Client: The target's N-terminal methionine sits right in the binding site. This is a DUF2795 domain-containing protein from Halosimplex, and the binder is a nanobody.

Target: MELELAELGEYLEQFDYPTERDELAAACGGVELRLAEGERNLGDLLAGAHTDRFDSADDAYTAVQNDLPREAVGEPYQSEGEGD

Starting nanobody: QVQLQESGGGLVQAGGSLRLSCAASGSSSPIFDAGWYRQAPGKQRELVAAILNKGGTLYANSVKGRFTISRDNAANTVYLQMNSLKPEDTAVYYCNVGFLGSTGYFYDYWGQGTQVTVSS

In silico complex, binder last:
């Protein structure tokens, strides 16, 4: 399924909560989010979350949003640009 | 092995209606979610409508109020009712049907596509 970010909230409501991070990530492995720079896999974004479970669709949505600014910039961690 | 059979496309005059069907066979699991996508020449494929596990629906802004997605779980079939068709709705329409296995892994299948052509 291919979604815009605005559609993500309704999509996440279809799962049962609470859920483990890795379980939701596996269930979302077929979902691509359309972003300004291209598409990102929703399962991958969820697997990268800092928490190990989500208590609601809003928790999962927030975790995805928190990861998007870094990926929208298109840079890995800043140390690549600084060199060591 | 799941197979999808799409039907209901064709040529229609602007303002007319079509109903697309996508029947899934060969699955031991019920449909989890489904969507209809379209691709016009020279454009990227876009989501037109989706129907979700708990009955929620998503629609592209360009089709809201004109298109309705539905499903019949007993027939393992997803429908797209398209009313008030416009020439800009001309595209190949694809169904996508998703399944969530007992192990928690999601997998999906795509239809072969059906042409919808709306003449002015």
């Amino acid at each position: 399924m291919e979604l815009e970010l605005a559609e993500l909230g309704e999509y996440l409501e279809q799962f049962d909560y609470p859920t483990e991070r890795d379980e939701l990530a596996a269930a979302c492995g077929g979902v691509e989010l359309r972003l300004a720079e291209g598409e990102r896999n929703l399962g991958d974004l969820l697997a990268g979350a800092h928490t190990d479970r989500f208590d609601s669709a809003d928790d999962a949505y927030t975790a995805v949003q928190n990861d998007l600014p870094r990926e929208a910039v298109g840079e890995p961690y800043q140390s690549e640009g600084e060199g060591d | 092995q799941v197979q999808l059979q799409e039907s209901g496309g064709g040529l229609v005059q602007a303002g007319g209606s079509l109903r697309l069907s996508c029947a899934a066979s060969g699955s031991s699991s019920p449909i989890f979610d489904a969507g209809w996508y379209r691709q016009a020449p020279g454009k990227q494929r876009e989501l037109v409508a989706a129907i979700l596990n708990k009955g929620g629906t998503l629609y592209a802004n360009s089709v809201k109020g004109r298109f309705t997605i539905s499903r019949d779980n007993a027939a393992n079939t997803v429908y797209l009712q398209m009313n008030s068709l416009k020439p800009e709705d001309t595209a190949v329409y694809y169904c996508n049907v998703g399944f969530l296995g007992s192990t928690g892994y999601f997998y999906d299948y795509w239809g072969q596509g059906t042409q919808v052509t709306v003449s002015s």

Consultant: Every structure and outcome here is computed, with effects on binding inferred from modelled complexes rather than measured. Numbering is sequential, not an antibody scheme. Target Met1 lies against binder Asp33, Ala50 and Leu52. The CDR2 loop covers the target from Glu7 to Asp16, framework Tyr37 and Arg45 hold target Glu2, and CDR3 reaches target Ala27 and Gly30.

Client: What do the binder substitutions N53R and G56R do in CDR2?

Consultant: They are predicted to weaken binding. Arg53 keeps the hydrogen bonds to target Gln14 and adds a salt bridge to Asp16, while Arg56 pairs with target Glu10. However, binder Leu52 loses target Met1 and Glu10, so the charge pairs may not repay the lost packing.

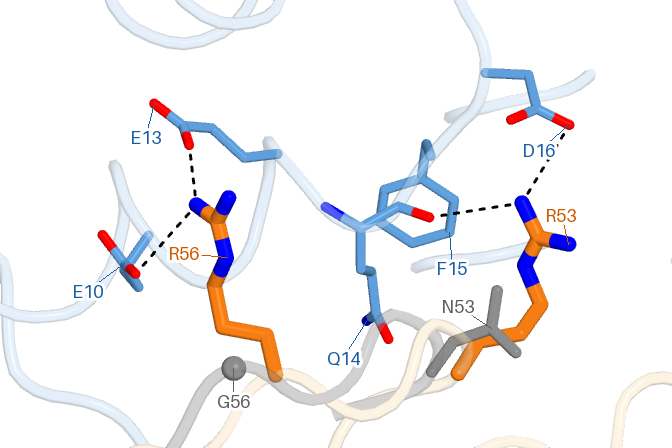
N53R and G56R near target Glu10, Gln14 and Asp16, with old side chains gray, new ones orange and target residues blue. Here and below, any dashes link polar atoms that lie close in one sampled model; the text counts only contacts that most of the models share.

Client: And L52T with N53A?

Consultant: This variant comes out ahead in the prediction and becomes the current lead. The smaller, polar Thr52 gives up some of leucine's reach but stays against target Tyr11 and hydrogen-bonds to Gln14. Ala53 drops asparagine's bonds to that glutamine. Neither substitution can be credited alone.

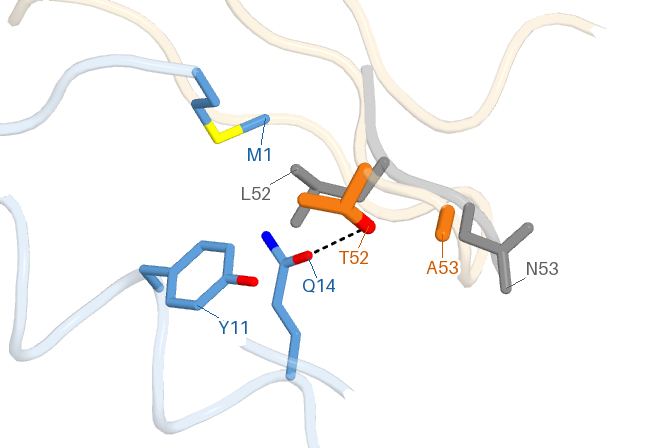
L52T and N53A near target Met1, Tyr11 and Gln14, with the old binder overlaid on the new pose.

Client: What about L58Y, further along CDR2?

Consultant: It falls far behind in the prediction. Leu58 rests on target Glu10 and Tyr11, whereas the variant cannot be placed reliably. A rigid ring may fit poorly against this helix.

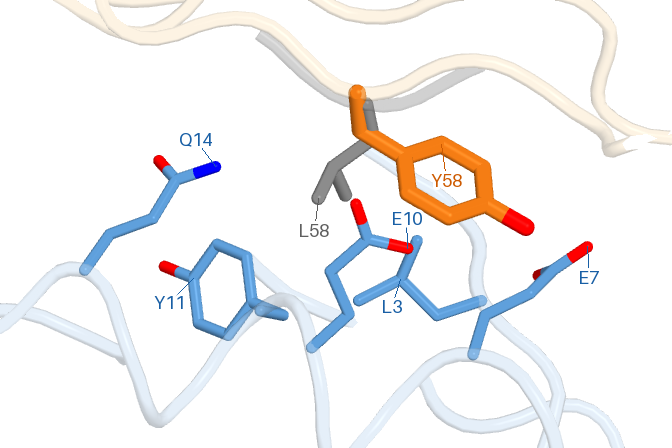
L58Y overlaid on the earlier pose, near target Glu7, Glu10 and Tyr11.

Client: How does Y105R in CDR3 fare?

Consultant: It is predicted to strengthen binding greatly, and joins the current lead. Neither side chain touches the target consistently, so direct contacts don't explain this. The effect may be indirect: binder Thr52 gains target Phe15, and binder Ala53 and Lys54 gain target Ala27.

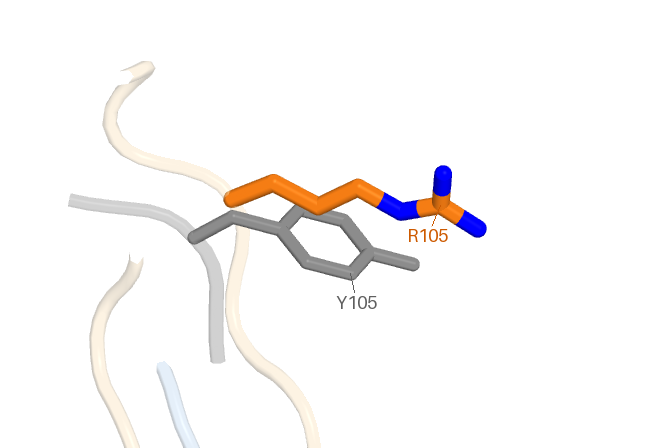
Y105R, with no target residue close enough to draw.

Client: Suppose we combine F32H, A50F, I51P and L58F?

Consultant: Predicted binding is much weaker, and the docking is uncertain. In the current lead, Phe32 meets target Ala27, Ala50 meets target Met1, and Leu58 meets the helix. Added bulk or a backbone-distorting proline could be responsible.

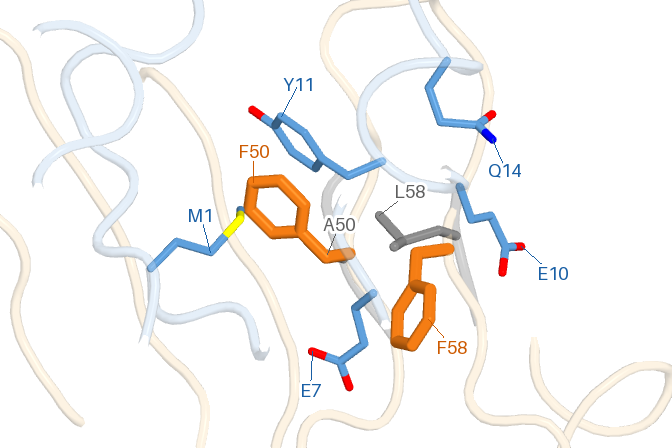
L58F and A50F overlaid on the earlier pose, near target Met1, Glu10 and Tyr11.

Client: And T52K alone?

Consultant: The prediction puts it far behind, with no dependable arrangement. Thr52 nestles among target Tyr11, Gln14 and Phe15, a partly aromatic patch that probably accommodates a long, charged side chain poorly.

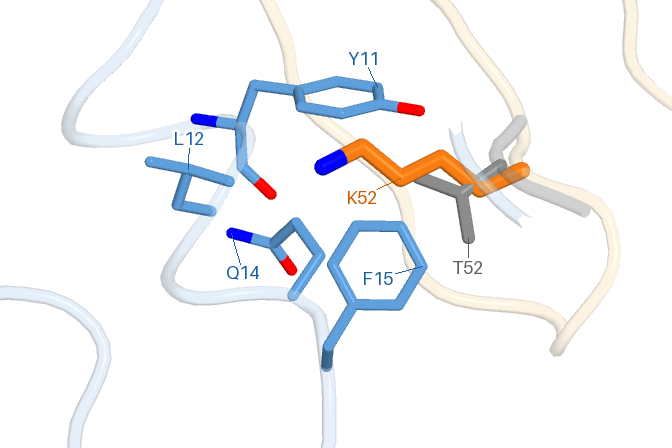
T52K overlaid on the earlier pose, near target Tyr11, Gln14 and Phe15.

Client: What of D33I, A34E, T52I and F106L?

Consultant: Together they are predicted to weaken binding sharply. They alter residues facing target Met1, the Tyr11 patch and the Gly29–Gly30 loop at once. With no trustworthy complex, the cause stays open.

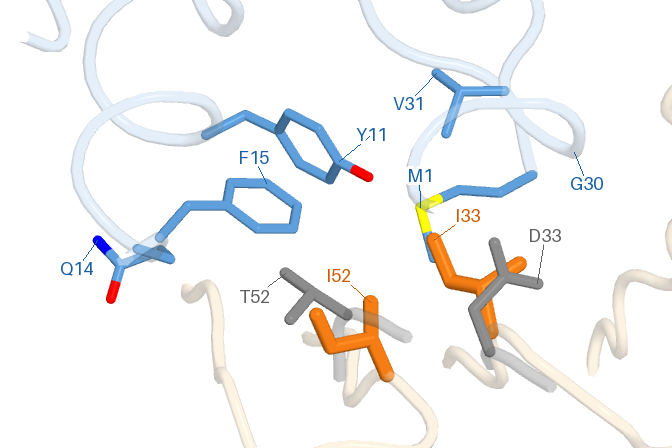
T52I and D33I overlaid on the earlier pose, near target Met1, Tyr11 and Gln14.

Client: How about T52F with A53I?

Consultant: That pair comes out behind in the prediction. Phe52 keeps target Tyr11 and Gln14 and trades Phe15 for Met1, but Ile53 loses alanine's contact with target Ala27. Binder Lys54 also loses its salt bridge to target Glu23, which may contribute.

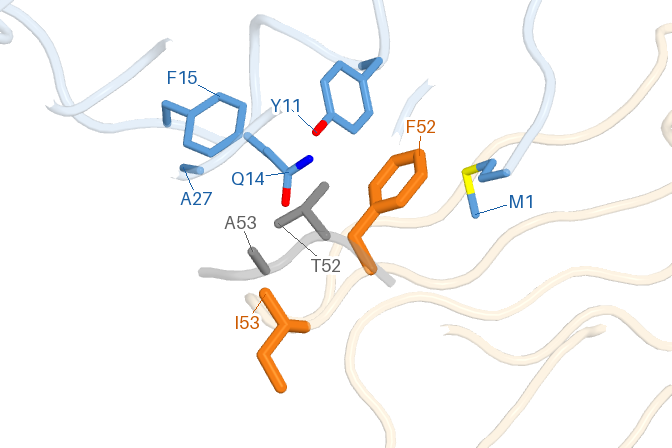
T52F and A53I near target Met1, Tyr11, Gln14 and Ala27.

Client: What happens with D33Y and T57P?

Consultant: Much weaker binding is predicted, without a settled binding mode. Asp33 lies against target Met1, and Thr57 only grazes target Gln14. Tyrosine might crowd the methionine, or proline might strain CDR2.

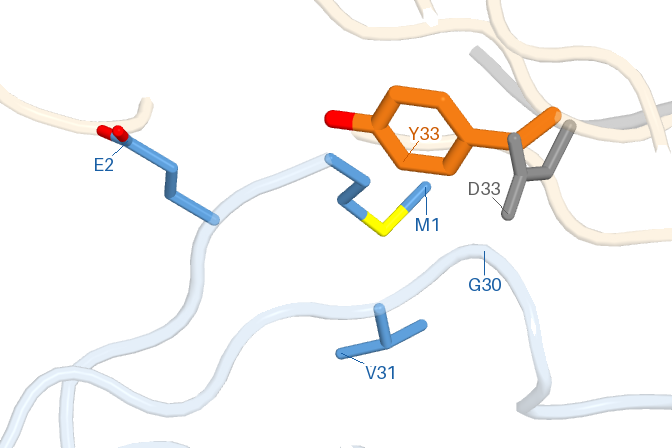
D33Y overlaid on the earlier pose, near target Met1 and Glu2.

Client: And T52F with F106R?

Consultant: It comes out about level in the prediction, so the current lead stays. Where Phe106 touched target Gly29 and Gly30, Arg106 lies along Ala27, Gly29 and Val31 and hydrogen-bonds to the backbones of Ala26 and Gly29. Losses may offset this: the nanobody shifts, Phe52 lacks threonine's contact with target Phe15, and binder Phe32 and Ala53 leave target Ala27.

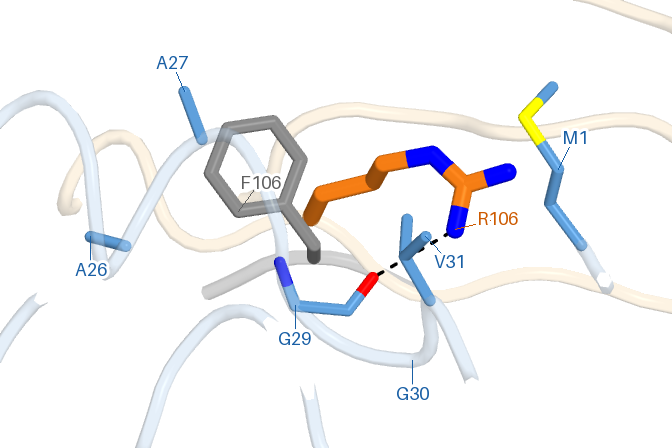
F106R near target Ala26, Gly29 and Val31, with the old binder overlaid on the new pose.

Client: What about F32Y, I51F, Y59P and F106Y?

Consultant: This variant trails badly in the prediction and has no reliable placement. Binder Phe32 and Phe106 touch the target at Ala27, Gly29 and Gly30, while the other two positions hardly reach it. The added hydroxyls cannot be separated from possible distortion of CDR2.

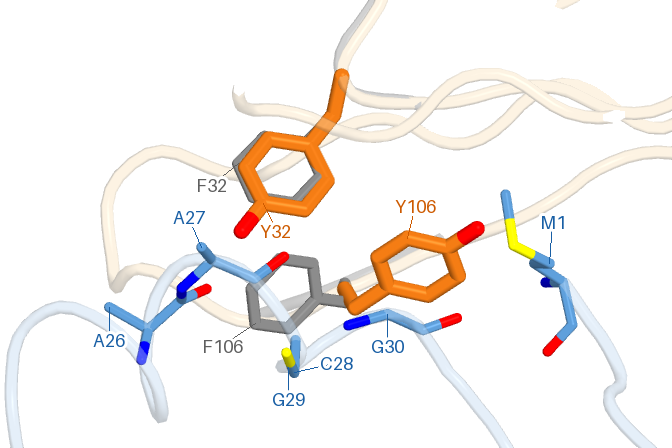
F106Y and F32Y overlaid on the earlier pose, near target Ala27, Gly29 and Gly30.

Client: Then T52L with G56K?

Consultant: They are predicted to weaken binding greatly. Lys56 forms a salt bridge with target Glu10 that glycine could not, but Leu52 lacks threonine's contact with target Phe15. The nanobody moves, and its Ala53 leaves target Ala27.

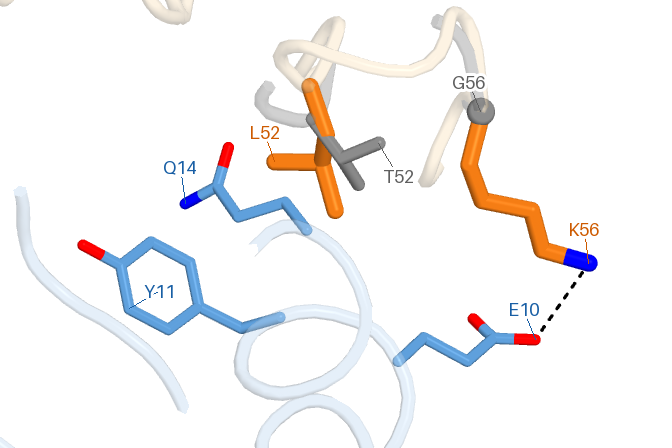
T52L and G56K near target Glu10, Tyr11 and Gln14, with the old binder overlaid on the new pose.

Client: How do K54R and G56S do?

Consultant: They land far behind in the prediction, leaving the complex uncertain. Lys54 touches target Phe15 and Ala27 and pairs with Glu23. Arginine keeps the charge, so its shape, or the loss of glycine's flexibility, may be the problem.

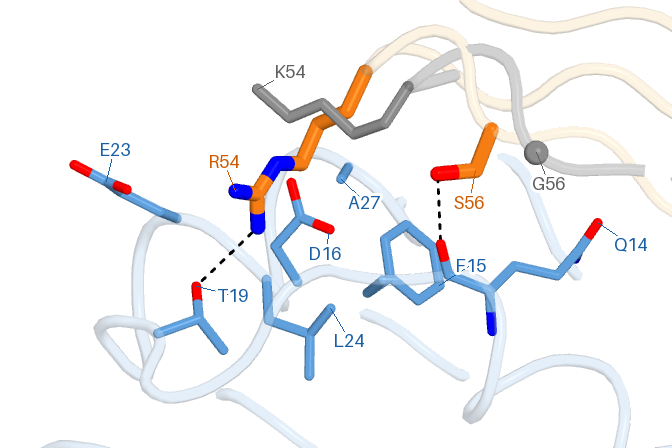
K54R and G56S near target Gln14, Phe15, Glu23 and Ala27.

Client: And T52F, A53I, L58M and F106R together?

Consultant: This variant is predicted to strengthen binding and becomes the current lead. In a shifted pose, Phe52 rests on target Tyr11 and Gln14, Ile53 makes no lasting contact, and Arg106 again bonds to the target backbone. Met58 keeps leucine's contacts and adds target Glu7. Its flexibility may suit the helix, but L58M and A53I both distinguish this variant from the level T52F and F106R pair, so neither takes sole credit.

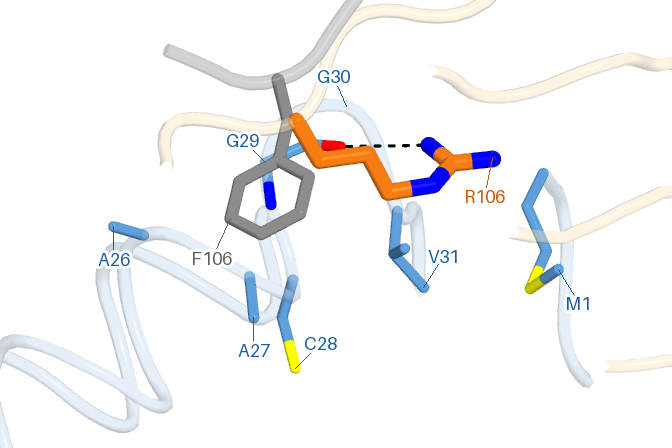
F106R near target Ala26, Ala27, Gly29 and Val31, with the old binder overlaid on the new pose.

Client: What do R105Y and R106Q do?

Consultant: They put the design far behind in the prediction. Gln106 keeps the backbone bond to target Ala26 but lacks arginine's reach to Gly29 and Val31. Binder position 105 only brushes the target either way, yet it mattered earlier, so both substitutions may contribute.

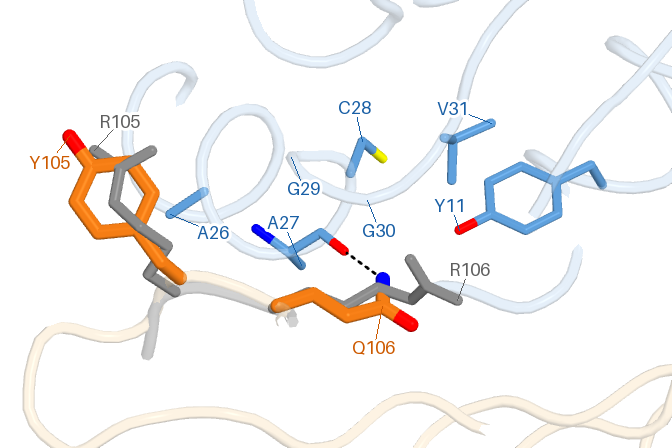
R106Q and R105Y near target Ala26, Ala27, Gly29 and Val31.

Client: And P30T with F32L, in CDR1?

Consultant: Predicted binding weakens markedly. The old residues hardly touch the target, and the new ones make no stable contact. Binder Arg106 loses its hold on target Gly29, suggesting that CDR1 helps position CDR3.

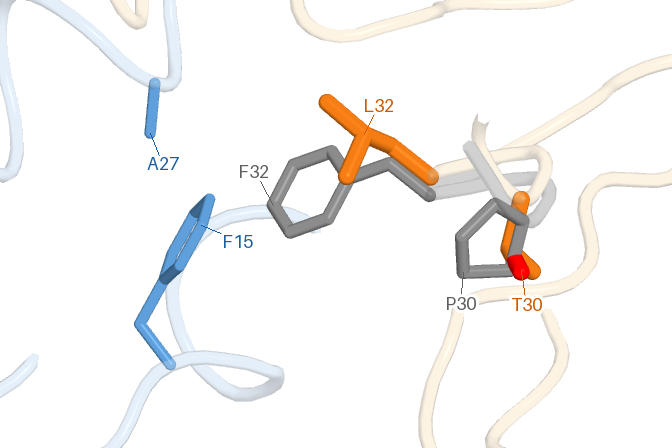
F32L and P30T near target Phe15 and Ala27.

Client: Which design is best overall?

Consultant: The one carrying L52F, N53I, L58M, Y105R and F106R relative to the start. It comes out far ahead of that design in the prediction, with a confidently modelled interface.

Final nanobody: QVQLQESGGGLVQAGGSLRLSCAASGSSSPIFDAGWYRQAPGKQRELVAAIFIKGGTMYANSVKGRFTISRDNAANTVYLQMNSLKPEDTAVYYCNVGFLGSTGRRYDYWGQGTQVTVSS

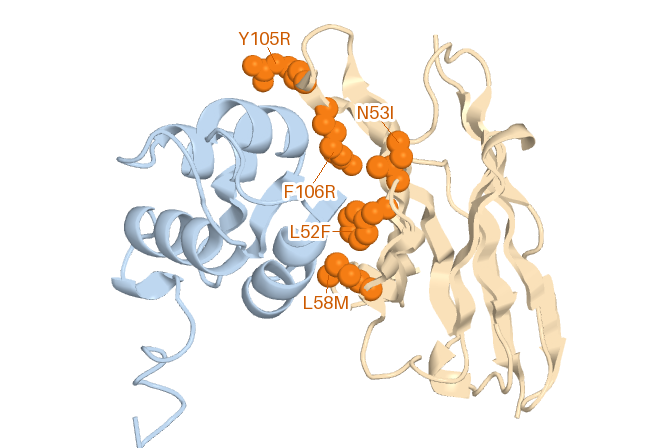
The final complex, with the target pale blue, the binder pale orange and side chains that differ from the start as orange spheres.

Client: So what does this target want from a binder?

Consultant: The predictions favor enclosing target Met1 and Glu2 with aromatic and polar side chains, including binder Tyr37, Trp110 and Arg45. Along the target helix around Tyr11, they favor uncharged packing from binder Phe52 and Met58 in combination, with binder Lys54 pairing with target Asp16. In CDR3 they favor arginines: Arg106 reaches the target backbone at Ala26 and Gly29, while Arg105 may complement the target's overall acidity.

They disfavor lysine at binder position 52 and tyrosine at 58. Variants with CDR2 prolines, CDR1 substitutions or a replacement for binder Gly56 also fall behind, though always with several substitutions at once. Even on this acidic target, an extra salt bridge does not ensure stronger predicted binding.